Interviewer: The target is the bacterial HigA-family addiction module antidote protein: MDKQTERFEGGQIESVSQMSAQPKNGLRAIHPGEVLREDYLAPLNMSVNALASALRTALSKVEAVVLEQREVDAELALRLARFFGGDAESWLNLQQAYDLKVALRAHGSRIEAEVTPRADHP

The starting design is an 89-residue minibinder: GRRVRVQALVNSKGKKLSEEERRAIKEAIKEELRKAGYEVEDDDIELLPFNPPEFLGGPAVLIIGDNRIWFRYVPEEGKPKRYRLERLQ

Where do they meet?

Designer: On target helices bearing acidic E34, E38 and D39 and hydrophobic V35, Y40, L44 and L94, and on loops around L27 and G86. Every structure and binding change here is a computational prediction, not an observation.

Interviewer: The first round combines binder strand mutations V61P, I64D and N67P. V61 grazes target D39; the others make no lasting contact.

Designer: A large predicted loss, with no reliable pose. Prolines may disrupt the strands, but no single mutation can be blamed.

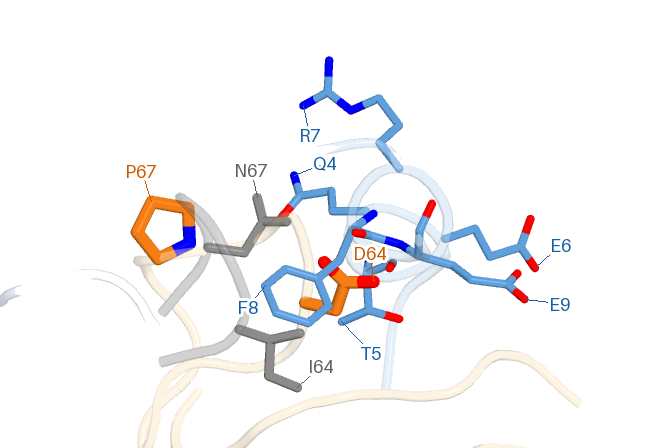
I64D and N67P overlaid on the earlier pose near target residues Q4 to E9, with old side chains gray, new ones orange and the target blue. Each close-up shows one of several predicted models, with close polar atoms joined by dashes; the text follows the consensus of the predictions, so the two can differ.

Interviewer: Strand residue Q7 lies against target L27 and I30 and hydrogen-bonds to R28's backbone. What about Q7W?

Designer: It is predicted to bind worse. Tryptophan keeps those contacts and adds packing on R28, but the binder shifts, perhaps to accommodate its bulk.

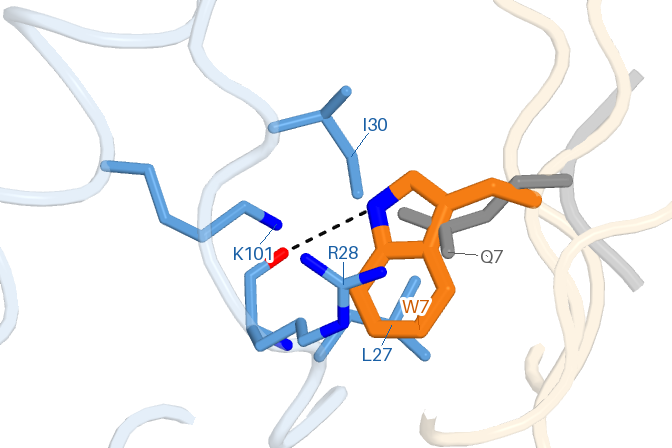
Q7W with target L27, R28 and I30.

Interviewer: And R5Y, in a loop resting on target L27?

Designer: A predicted gain, making this the current lead. The pose shifts and tyrosine covers both G26 and L27; its flat ring plausibly suits that uncharged stretch.

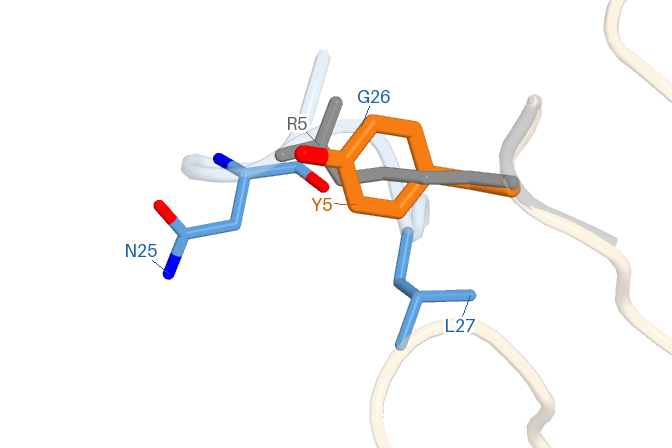
R5Y by target N25, G26 and L27, with the old binder overlaid on the new pose.

Interviewer: Strand residue R68 salt-bridges target E34 and D39 and touches E38, near positively charged R28. What does R68G do?

Designer: It is predicted to destabilize the complex severely, and no dependable pose emerges. Glycine offers the acidic patch nothing to pair with.

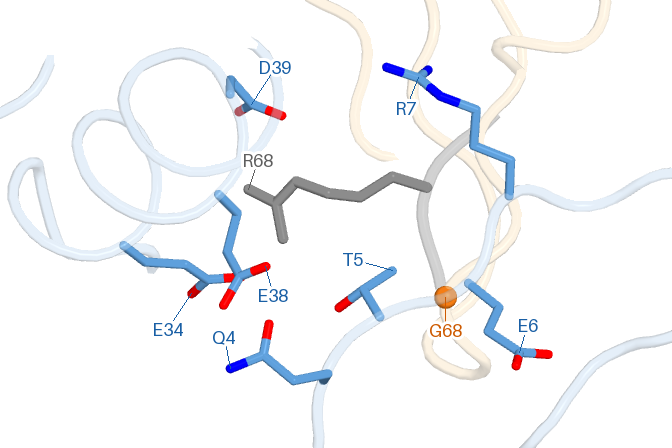
R68G overlaid on the earlier pose near target E34, E38 and D39.

Interviewer: L48D changes a strand leucine nestled against target I30 and L94.

Designer: That is expected to hurt badly. The binder's placement becomes uncertain, probably because burying a charge against hydrophobic side chains is costly.

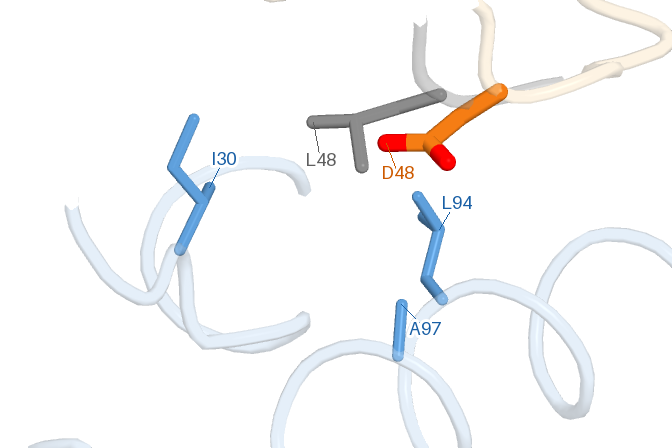
L48D with target I30, L94 and A97.

Interviewer: Q7R next, replacing the glutamine on target L27, R28 and I30?

Designer: Far inferior by the score. Arginine keeps the backbone bond and I30, but loses L27 and approaches target K101, which likely repels it.

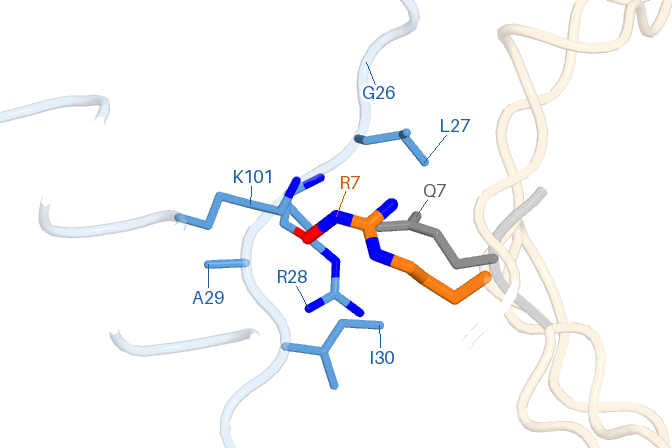
Q7R with target L27, R28, I30 and K101.

Interviewer: Take Y5L, E54I and D66H, all in loops. Y5 covers target G26 and L27, E54 brushes F84, and D66 has no stable partner.

Designer: Together they are predicted to bind worse. In a shifted pose, leucine keeps tyrosine's partners, isoleucine skims F84 and G85, and histidine grazes R28. These contacts don't explain the loss.

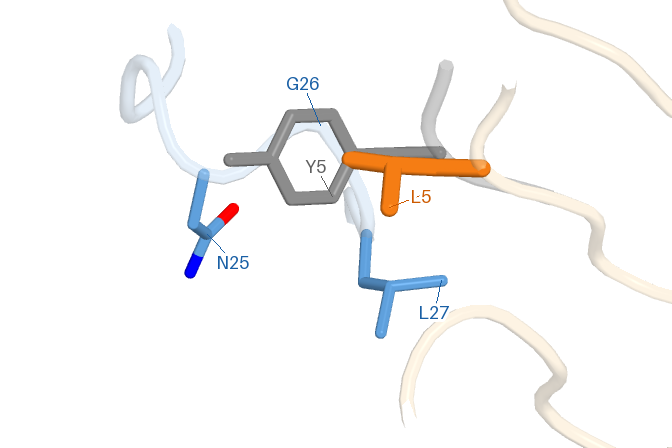
Y5L with target N25, G26 and L27.

Interviewer: Strand residue E46 touches target L27 and salt-bridges K101. How does E46L fare?

Designer: It is expected to hurt. The binder moves and leucine retains only L27, suggesting that the charge pair matters.

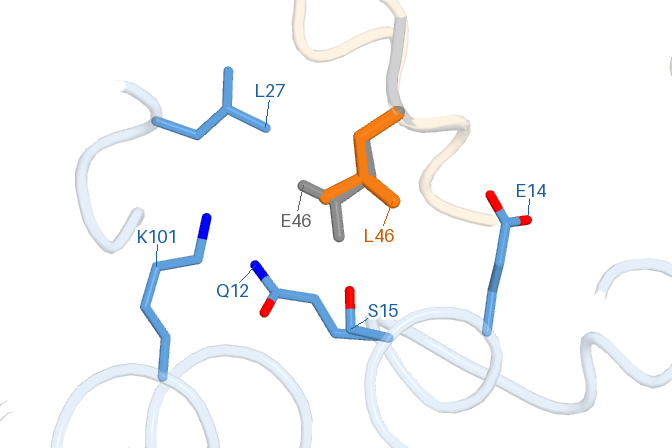
E46L near target L27 and K101, with the old binder overlaid on the new pose.

Interviewer: Now Y5W, L48V and F55Y. Y5 meets target G26 and L27, L48 meets I30 and L94, and loop residue F55 meets Y40 and L44.

Designer: A predicted loss. As the pose shifts, tryptophan adds N25, and tyrosine trades Y40 for a hydrogen bond to F84's backbone. Valine loses I30 and scarcely reaches L94, which may outweigh the additions.

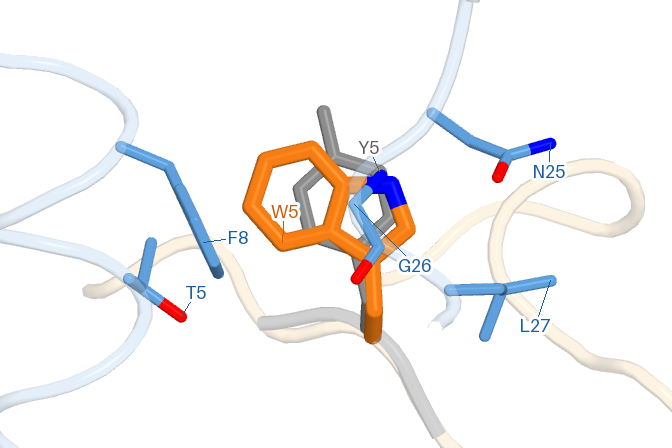
Y5W with target N25, G26 and L27.

Interviewer: What of Y5E, F55P and I64V? Y5 lies on target G26 and L27, F55 on Y40 and L44, and I64 has no regular partner.

Designer: The set is predicted to bind far worse. The binder shifts, glutamate keeps only L27, and neither proline nor valine holds a contact. Reduced packing at both loops may contribute.

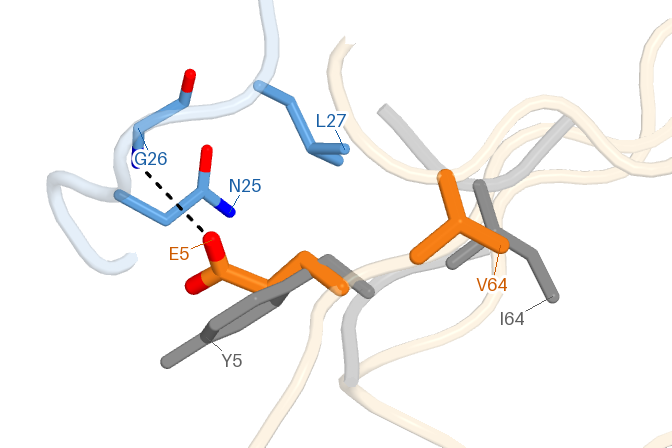
Y5E and I64V, with target N25, G26 and L27.

Interviewer: R68N puts an amide in place of the arginine bridging target E34 and D39.

Designer: A large predicted loss, without a trustworthy pose. Asparagine is polar, but presumably lacks the necessary charge and reach.

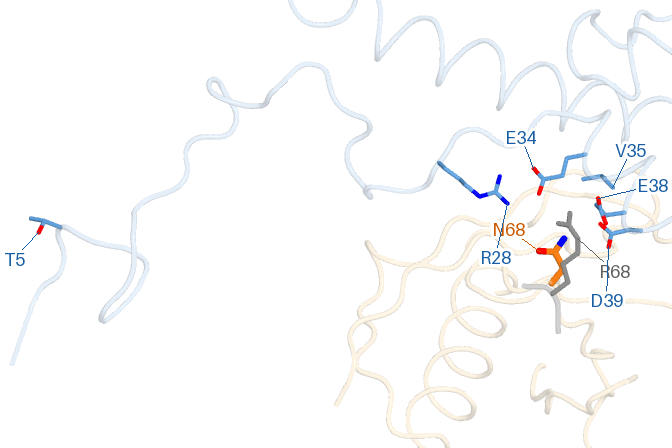
R68N with target E34, E38 and D39.

Interviewer: And Q7F, where glutamine touches target L27 and I30 and bonds to R28's backbone?

Designer: Inferior by the score. The pose changes and phenylalanine retains only I30. Across all three replacements, a slim, neutral side chain seems to fit best.

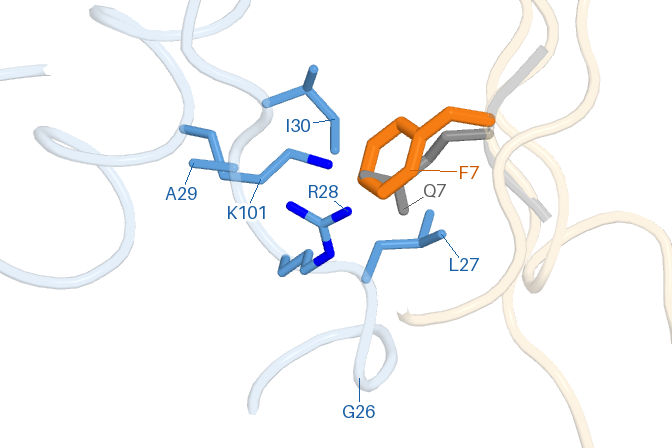
Q7F with target L27, R28 and I30.

Interviewer: Consider Y38L, F55E and N67R. The binder's loop residue Y38 grazes target I13, F55 sits on Y40 and L44, and N67 brushes E14.

Designer: This is predicted to bind better and becomes the current lead. Leucine settles against I13, glutamate keeps L44, and arginine skims E9 and Q12. Binder P49 gains target S90 and N93, while binder F50 leaves S90, W91 and L94. Tighter packing on I13 may help, but the credit can't be divided.

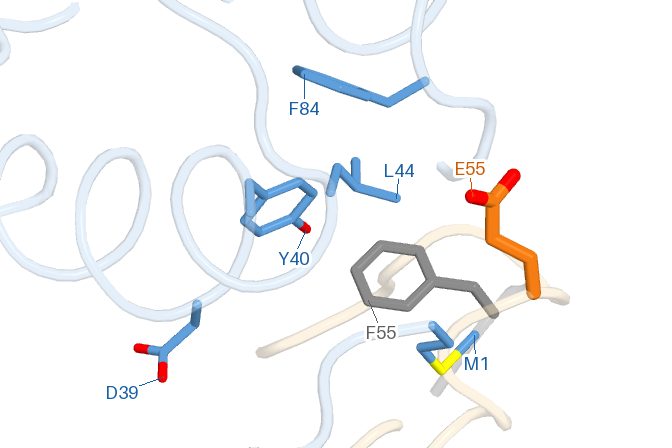
F55E with target Y40, L44 and F84.

Interviewer: Next come L38I, L48E and P49N. L38 contacts target I13, L48 contacts I30, and neighboring P49 contacts S90, N93 and L94.

Designer: They are predicted to destabilize the complex greatly. The binder moves, isoleucine loses I13, and the two polar replacements only skim the helix around L94. Lost hydrophobic packing is a likely cause.

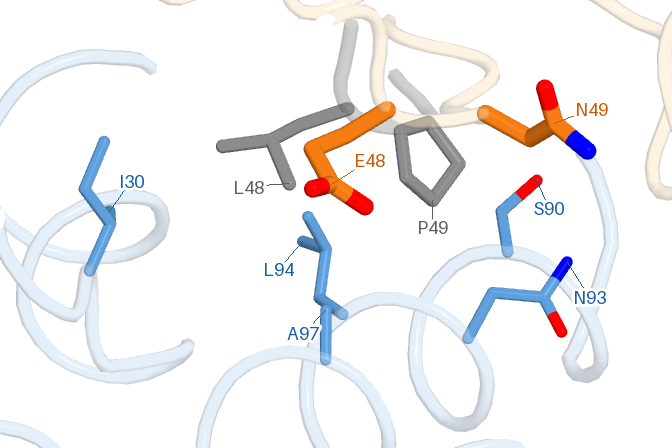
P49N and L48E with target I30, S90, N93 and L94.

Interviewer: What about P53S, at a loop proline against target Y40 and F84?

Designer: It is expected to hurt greatly. Serine hydrogen-bonds to F84's backbone and touches G85, but loses Y40 as the pose shifts. Proline probably supplies both loop rigidity and a nonpolar surface for those rings.

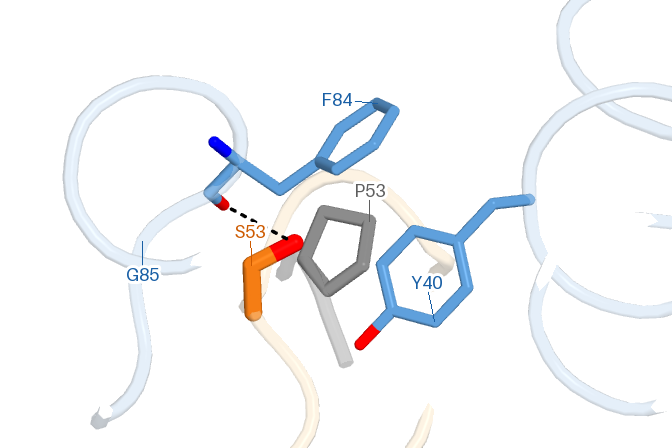
P53S with target Y40, F84 and G85.

Interviewer: Then L56I, R68Q and L88E? Loop residue L56 rests on target P43 and L44, R68 bridges E34 and D39, and L88's backbone bonds to T5.

Designer: Far inferior by the score, with no credible pose. Losing the arginine could suffice, given the earlier rounds, though it isn't isolated here.

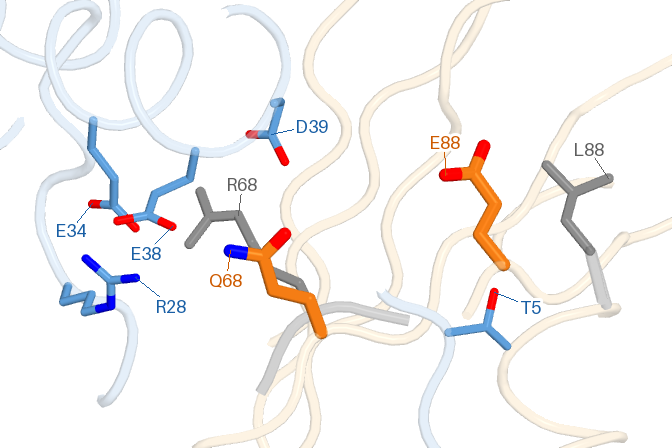
R68Q and L88E overlaid on the earlier pose near target T5, E34 and D39.

Interviewer: E46S shortens the residue touching target L27 and paired with K101.

Designer: A predicted loss. Serine hardly reaches L27, and the binder shifts. Binder Q7 now hydrogen-bonds to K101, apparently a poor substitute for the salt bridge.

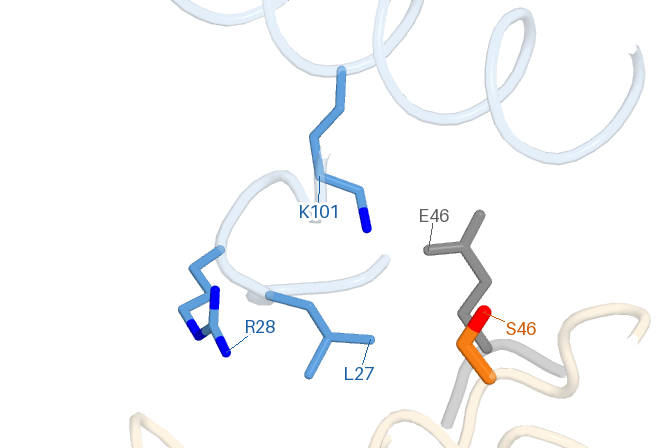
E46S with target L27, R28 and K101.

Interviewer: And A60V, at a strand position with no persistent target contact?

Designer: It is predicted to stabilize the complex and becomes the current lead. Valine makes no steady contact either, but the pose adjusts: binder N51 hydrogen-bonds to target S90 and binder P53 reaches L44, while some other contacts lapse. Valine's preference for strands may help indirectly.

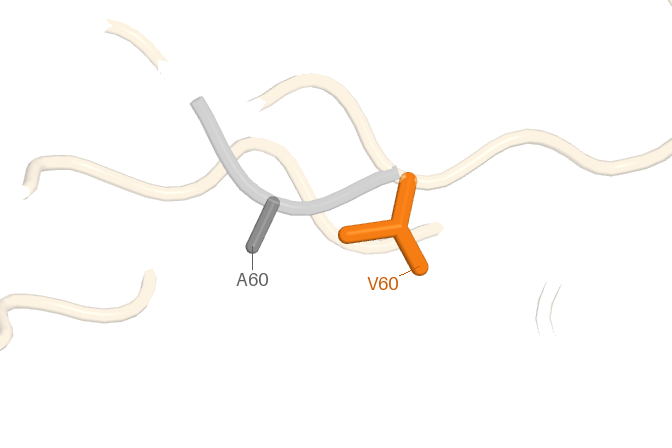
A60V, with no target residue close enough to draw.

Interviewer: Which design is best overall?

Designer: That one, carrying R5Y, Y38L, F55E, N67R and A60V. It is predicted to bind far better than the start, with a confidently modelled interface: GRRVYVQALVNSKGKKLSEEERRAIKEAIKEELRKAGLEVEDDDIELLPFNPPEELGGPVVLIIGDRRIWFRYVPEEGKPKRYRLERLQ

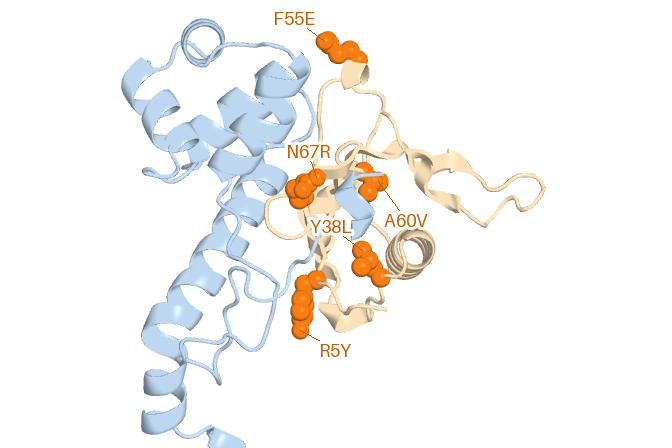
The final complex, with the target pale blue, the binder pale orange and changed side chains as orange spheres.

Interviewer: What does this target want from a binder?

Designer: The predictions favor two charge pairings: binder R68 with target E34 and D39, and binder E46 with target K101. Along the target's loop, they favor tyrosine at binder position 5 over G26 and L27, and glutamine at 7 beside R28 and I30. They also favor nonpolar packing, with binder L48 against target L94 and binder P53 against Y40 and F84, plus valine at 60 away from the interface. Binder P49, F50, L56 and W70 add packing in the model, though none is tested alone.

The predictions argue against removing either charge pairing, putting an acid at 48, placing bulk or positive charge at 7, or trading the proline at 53 for serine, even when that brings a new hydrogen bond.